# Tuning a minibinder against a HigA2-like protein

The starting design is a 65-residue minibinder that lays two helices against its target, a HigA2-like helix-turn-helix domain-containing protein from Cyanobacteriota.

Starting design: MSERERELYRRLFEAASTLKEELAEIREALREDPEEAAELFDIWQEHIDEAKDIRRELREAAAEQ

Target, possibly one domain of the full protein: MNLLQDLRVSGLPVLEQSTLDLEIAELESLRIRTELMLALRLYIQERHWTLDEAAQAFRQSSPRMQNLINGEISRFSVEDLIQLLTKAGLTVQMSVQT

Folding the sequences together gives this model.
């Protein structure tokens, strides 16, 4: 996690504000990906699918689907997860809070 | 650097450590019990929002210098 690394390597009391802003952006990406992955995992559980059934339904290789089921969030982009949800017939809605 | 800035950096570091630990718990729960993962995710999101608030306060404190 880049935020922790930036905080750990700070031998000086001052961190650049632009670096901290970039780390927050990465945290937002991680939040979105975790939410989308959770939705997919709940979808699979509700259908009681085996790994092979899920792989077939999402048109993914079995190793790729195993990564999803194991919660390997870092292996999936937001776009990857949206594409998987769309194959399941689910709609992704997003809002931005001011 | 002001005393307020030092305190905000300390709080942000502690928040980052908490977020890392919670993400590891969410990953394990995604595999074992996705309904538990959903509950942990809600708490994690609250802590992310708190970290963003600390970051905003730090930006404000730095601008006052």
């Amino acid at each position: 996690m880049n935020l922790l690394q930036d905080l750990r390597v700070s031998g000086l009391p001052v961190l650049e504000q632009s670096t901290l802003d970039l780390e927050i952006a990465e945290l937002e990406s991680l939040r979105i990906r975790t939410e989308l992955m959770l939705a997919l995992r709940l979808y699979i559980q509700e259908r009681h699918w085996t790994l092979d059934e899920a792989a077939q339904a999402f048109r993914q290789s079995s190793p790729r689907m195993q990564n999803l089921i194991n919660g390997e969030i870092s292996r999936f982009s937001v776009e990857d997860l949206i594409q998987l949800l769309t194959k399941a017939g689910l709609t992704v809605q997003m809002s931005v809070q001011t | 650097m002001s005393e307020r800035e030092r305190e905000l950096y300390r709080r942000l570091f502690e928040a980052a450590s908490t977020l890392k630990e919670e993400l590891a718990e969410i990953r394990e729960a995604l595999r074992e019990d996705p309904e538990e993962a959903a509950e942990l995710f809600d708490i994690w999101q609250e802590h992310i929002d708190e970290a963003k608030d600390i970051r905003r306060e730090l930006r404000e404190a730095a601008a006052e210098q």

The binder's first helix runs from the target's N-terminal region past target L27 to M37 and L38. Its second returns along target L38, R31 and D21. All structures and binding effects here are computed, not measured. Each round makes a substitution in the running best, initially the starting design.

## 1. L19→Q

Consider binder L19→Q. Does it raise, lower or preserve binding?

Result: It lowers predicted binding sharply. On the first helix, leucine rests against target L27, whereas the glutamine variant cannot be placed reliably. This spot probably needs a nonpolar side chain, and leucine stays.

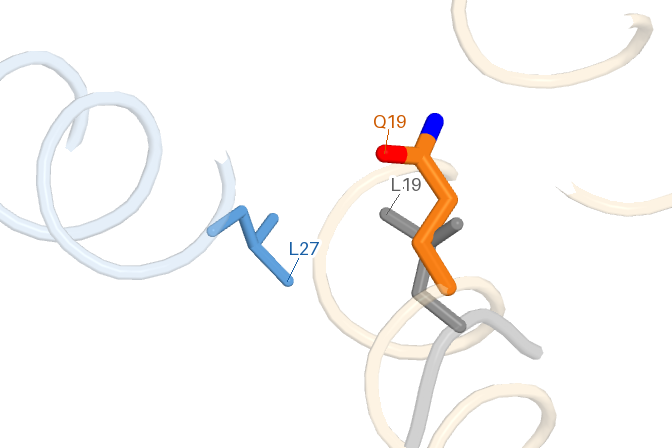
Binder L19→Q beside target L27, with the old side chain gray, the new one orange and the target blue. Here and below, any dashes link polar atoms that lie close in one sampled model; the text goes by what most predictions agree on, which may be fewer bonds.

## 2. W44→F

Does binder W44→F strengthen or weaken the complex?

Result: It weakens the modelled complex. Tryptophan on the second helix spans target L30, R31 and T34, while phenylalanine reaches only R31. The smaller ring probably covers too little surface, so tryptophan remains.

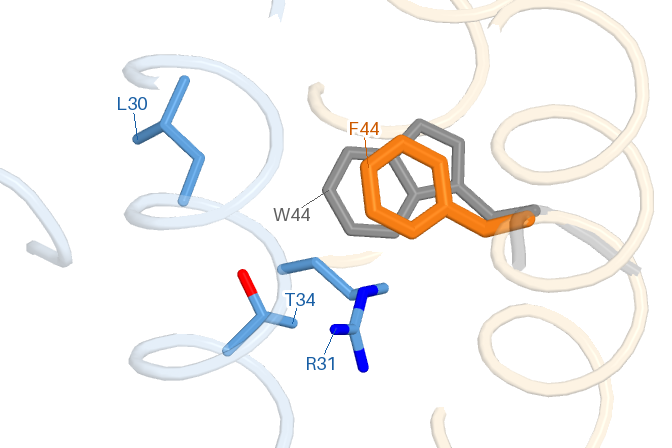
Binder W44→F with target L30, R31 and T34.

## 3. I48→L

Does binder I48→L hurt binding?

Result: No, it is predicted to help. This second-helix position keeps target R31 and adds L27, perhaps because leucine branches farther from the backbone. Elsewhere, binder M1, L12 and F13 gain nonpolar contacts, while binder R27 loses its polar bonds and W44 some packing. Leucine enters the running best.

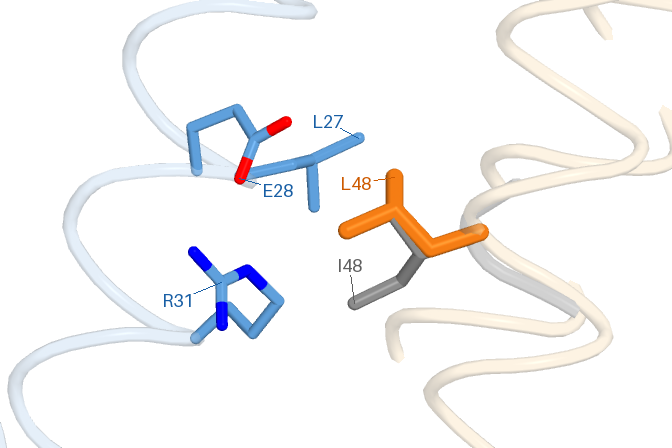
Binder I48→L with target L27, E28 and R31.

## 4. A62→L

Is binding worse or better with binder A62→L?

Result: Worse, by prediction. Near the second helix's end, alanine grazes target Q17 and leucine settles against it. However, binder R55 loses a hydrogen bond to Q17, and binder F13 leaves target L4 and L7. These losses may outweigh the gain, and alanine stays.

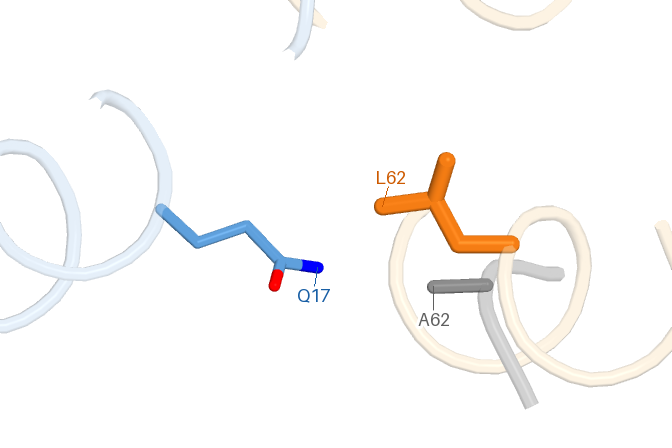
Binder A62→L with target Q17.

## 5. Q45→R

Does Q45→R strengthen the binder's hold?

Result: No, predicted binding gets much weaker. Both residues lie against target R31 from the second helix, and only a distant contact, binder M1 with target L12, disappears. The contacts explain little, though repulsion between the arginines is plausible. Glutamine is kept.

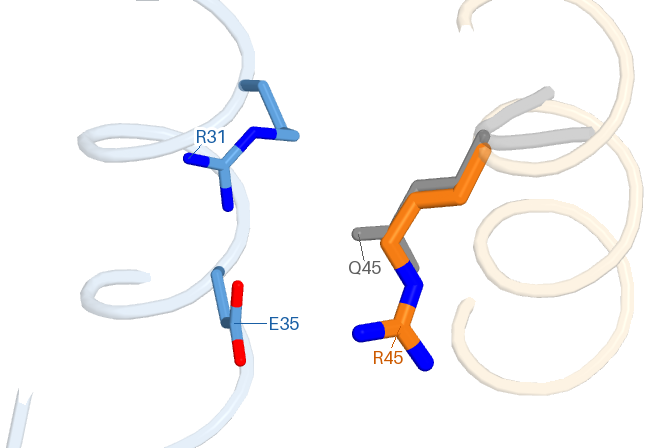
Binder Q45→R with target R31 and E35.

## 6. F41→E

Would F41→E likely compromise the binder's hold?

Result: Yes, the predicted loss is large. Phenylalanine on the second helix covers target R31, T34, E35 and L38. With glutamate, no dependable bound arrangement emerges. Trading a broad nonpolar face for negative charge near target E35 is a likely cause. Phenylalanine stays.

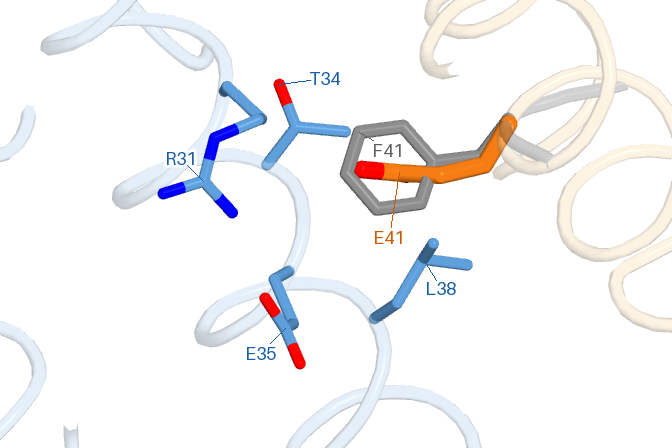
Binder F41→E, overlaid on the earlier design's pose, with target R31, T34, E35 and L38.

## 7. R59→K

Consider binder R59→K. Does it raise, lower or preserve binding?

Result: It roughly preserves computed binding. Arginine, late in the second helix, forms a salt bridge with target D21, while lysine finds no lasting partner. That bridge appears dispensable, but without a gain the running best is unchanged.

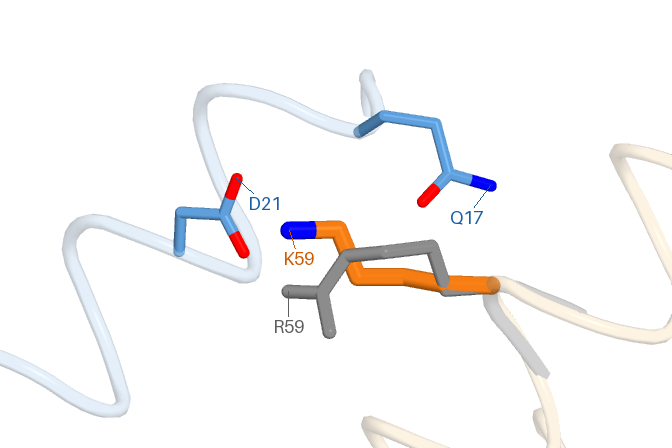
Binder R59→K with target Q17 and D21.

## 8. R55→N

Does binder R55→N strengthen or weaken the complex?

Result: It is predicted to do neither. Arginine on the second helix hydrogen-bonds to target Q17, touches L20 and pairs with the charge of D21. Asparagine hydrogen-bonds to Q17 and D21 and touches target I24, apparently an even exchange. Arginine remains.

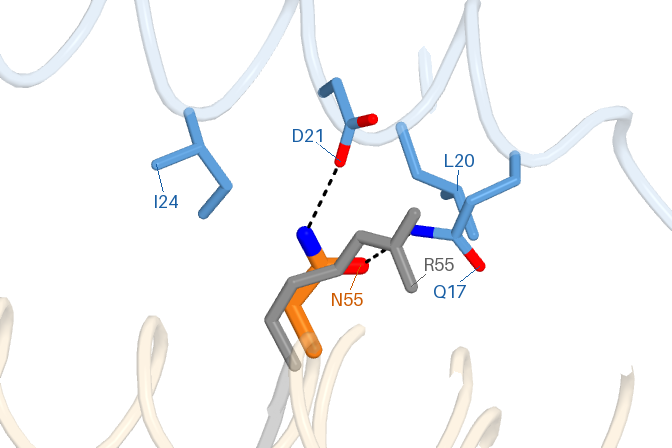
Binder R55→N with target Q17, L20, D21 and I24.

## 9. R55→I

Does binder R55→I hurt binding?

Result: Yes, it greatly hurts modelled binding. Isoleucine leans on target L20 and I24 but gives up arginine's bonds to Q17 and D21. Since neutral asparagine is tolerated, polar bonding seems to matter more here than positive charge. The substitution is dropped.

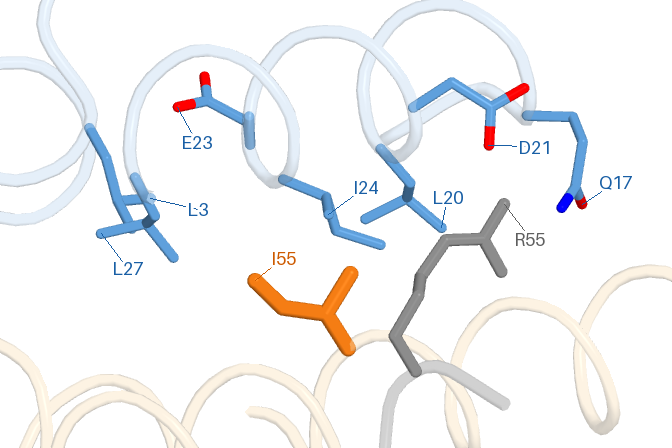
Binder R55→I with target residues including Q17, L20, D21 and I24.

## 10. L30→F

Is binding worse or better with binder L30→F?

Result: Better, as computed. At the first helix's end, both residues contact target M37, L38 and G71 and hydrogen-bond through the backbone to target R41. Phenylalanine leaves target I73 but spreads onto R41 and N70, suggesting that a broad ring fills this patch better. It is carried forward.

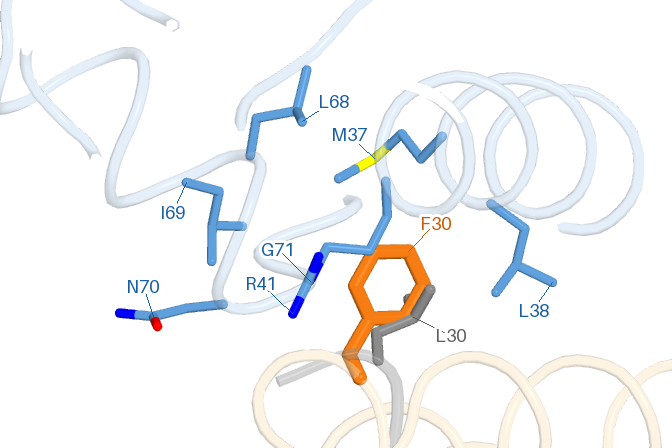
Binder L30→F with target residues including M37, L38, R41, N70 and G71.

## 11. F41→V

Does F41→V strengthen the binder's hold?

Result: No, expected binding gets weaker. Valine keeps target E35 and L38 but misses R31 and T34, and binder F30 loses its backbone bond to target R41. Nonpolar character alone seems insufficient without the ring's reach. Phenylalanine is retained.

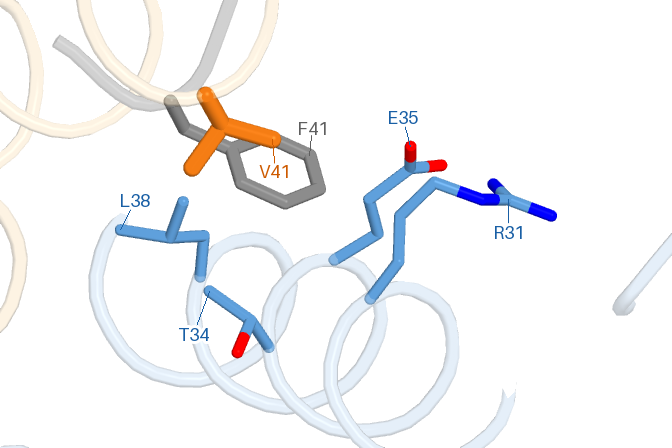
Binder F41→V with target R31, T34, E35 and L38.

## 12. R31→S

Would binder R31→S likely compromise the hold on the target?

Result: Unlikely; the predicted hold stays about the same. In the connecting loop, serine keeps the backbone hydrogen bond to target R41, loses contact with N70 and adds a backbone bond with I69. Reliance on the backbone may explain the tolerance. Arginine stays.

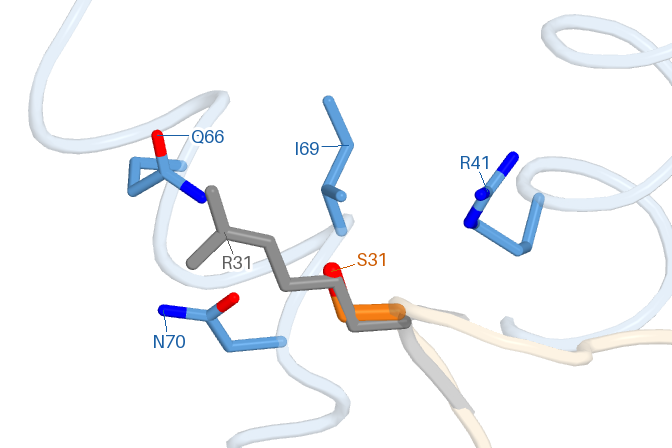
Binder R31→S with target R41, Q66, I69 and N70.

## 13. Y9→K

Consider binder Y9→K. Does it raise, lower or preserve binding?

Result: It raises predicted binding. Tyrosine on the first helix touches target L7, L15 and L20 and hydrogen-bonds to the L15 backbone. Lysine keeps only L20, so its own contacts do not explain the gain. Neighbours may fit better: binder L12 now meets target L20 and I24, and binder F13 meets target L15, although binder K52 and R55 lose contacts. Lysine joins the running best.

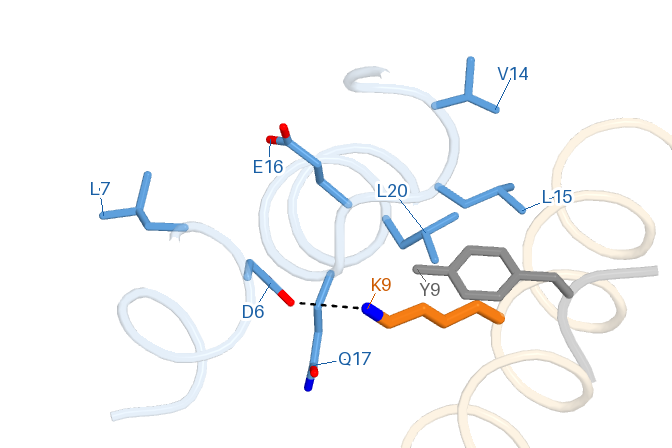
Binder Y9→K with target residues including L7, L15 and L20.

## 14. R55→H

Does binder R55→H strengthen or weaken the complex?

Result: Neither, in the model. Histidine replaces the salt bridge to target D21 with a hydrogen bond and still touches target I24. This again suggests that a polar partner for D21 suffices. Arginine is kept.

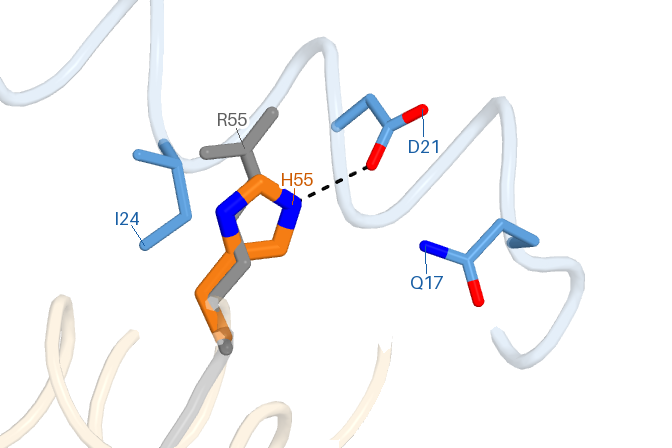
Binder R55→H with target Q17, D21 and I24.

## 15. F13→I

Does binder F13→I hurt binding?

Result: No, computed binding is essentially unchanged. Phenylalanine on the first helix sits against target L15 and L20, whereas isoleucine only brushes L20. The ring's contacts appear to contribute little, and the running best stands.

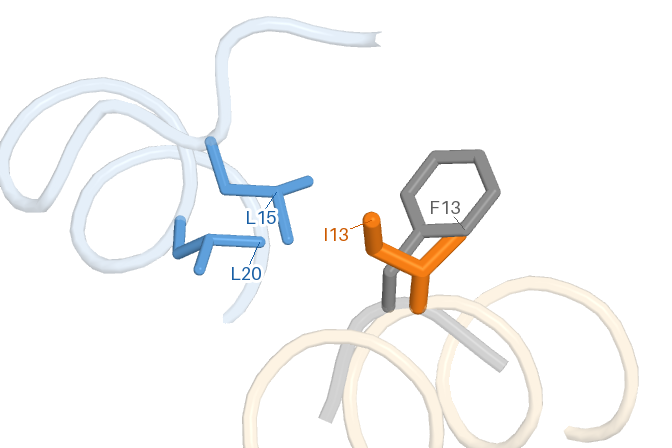
Binder F13→I with target L15 and L20.

## 16. R31→K

Is binding worse or better with binder R31→K?

Result: Neither; predicted binding is about level. Lysine loses arginine's contacts with target I69 but keeps N70 and the backbone bond to target R41. Serine also preserves that bond, which may be what matters. Arginine remains.

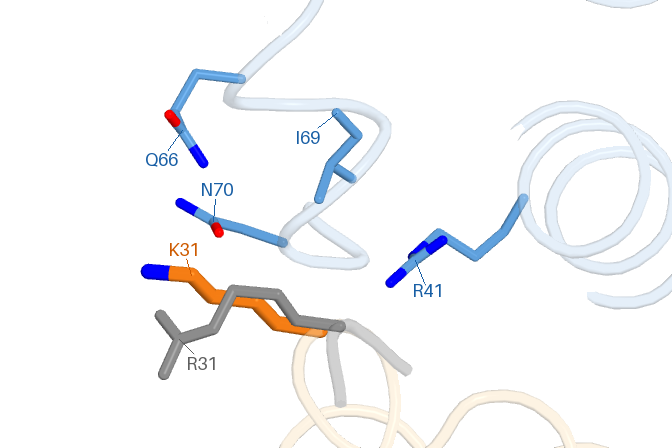
Binder R31→K with target R41, Q66, I69 and N70.

## 17. R59→Q

Does R59→Q strengthen the binder's hold?

Result: No, modelled binding stays roughly where it is. In this running best, arginine merely skims target Q17, as does glutamine. The position looks peripheral, and the substitution is not adopted.

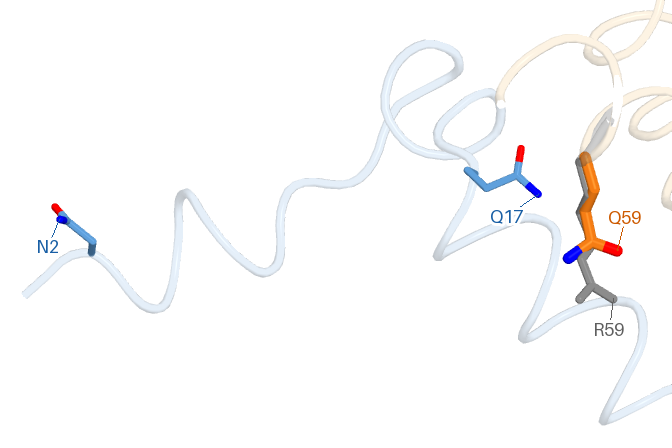
Binder R59→Q with target N2 and Q17.

## The overall best design

The overall best combines I48→L, L30→F and Y9→K. It has a confidently modelled interface and is predicted to bind far better than the starting design.

Final sequence: MSERERELKRRLFEAASTLKEELAEIREAFREDPEEAAELFDIWQEHLDEAKDIRRELREAAAEQ

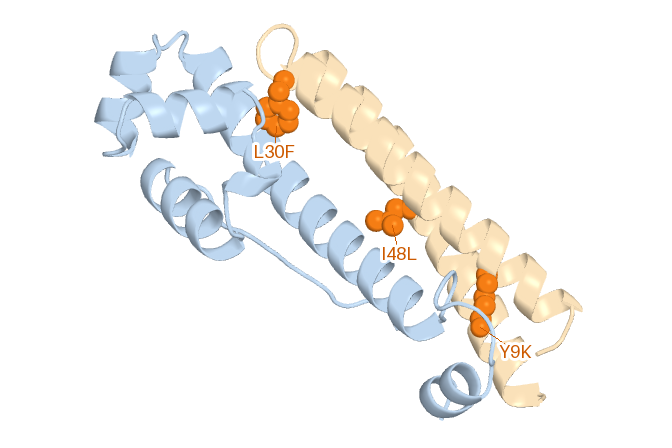
The final complex, with the target pale blue, the binder pale orange and the substituted side chains K9, F30 and L48 as orange spheres.

## What this target wants

The predictions favor nonpolar coverage along the target's L27 to R41 stretch: leucines at binder positions 19 and 48 against target L27, phenylalanine at binder 30 beside target M37 and L38, and large aromatics at binder 41 and 44 around target R31. They also favor a polar residue at binder 55 that can bond to target D21, and lysine over tyrosine at binder 9. Binder positions 13, 31 and 59 tolerate the replacements tried.

On the binder, the predictions argue against polar replacements at 19 or 41, smaller side chains at 41 or 44, arginine at 45 beside target R31, a nonpolar residue at 55, and leucine's extra bulk at 62.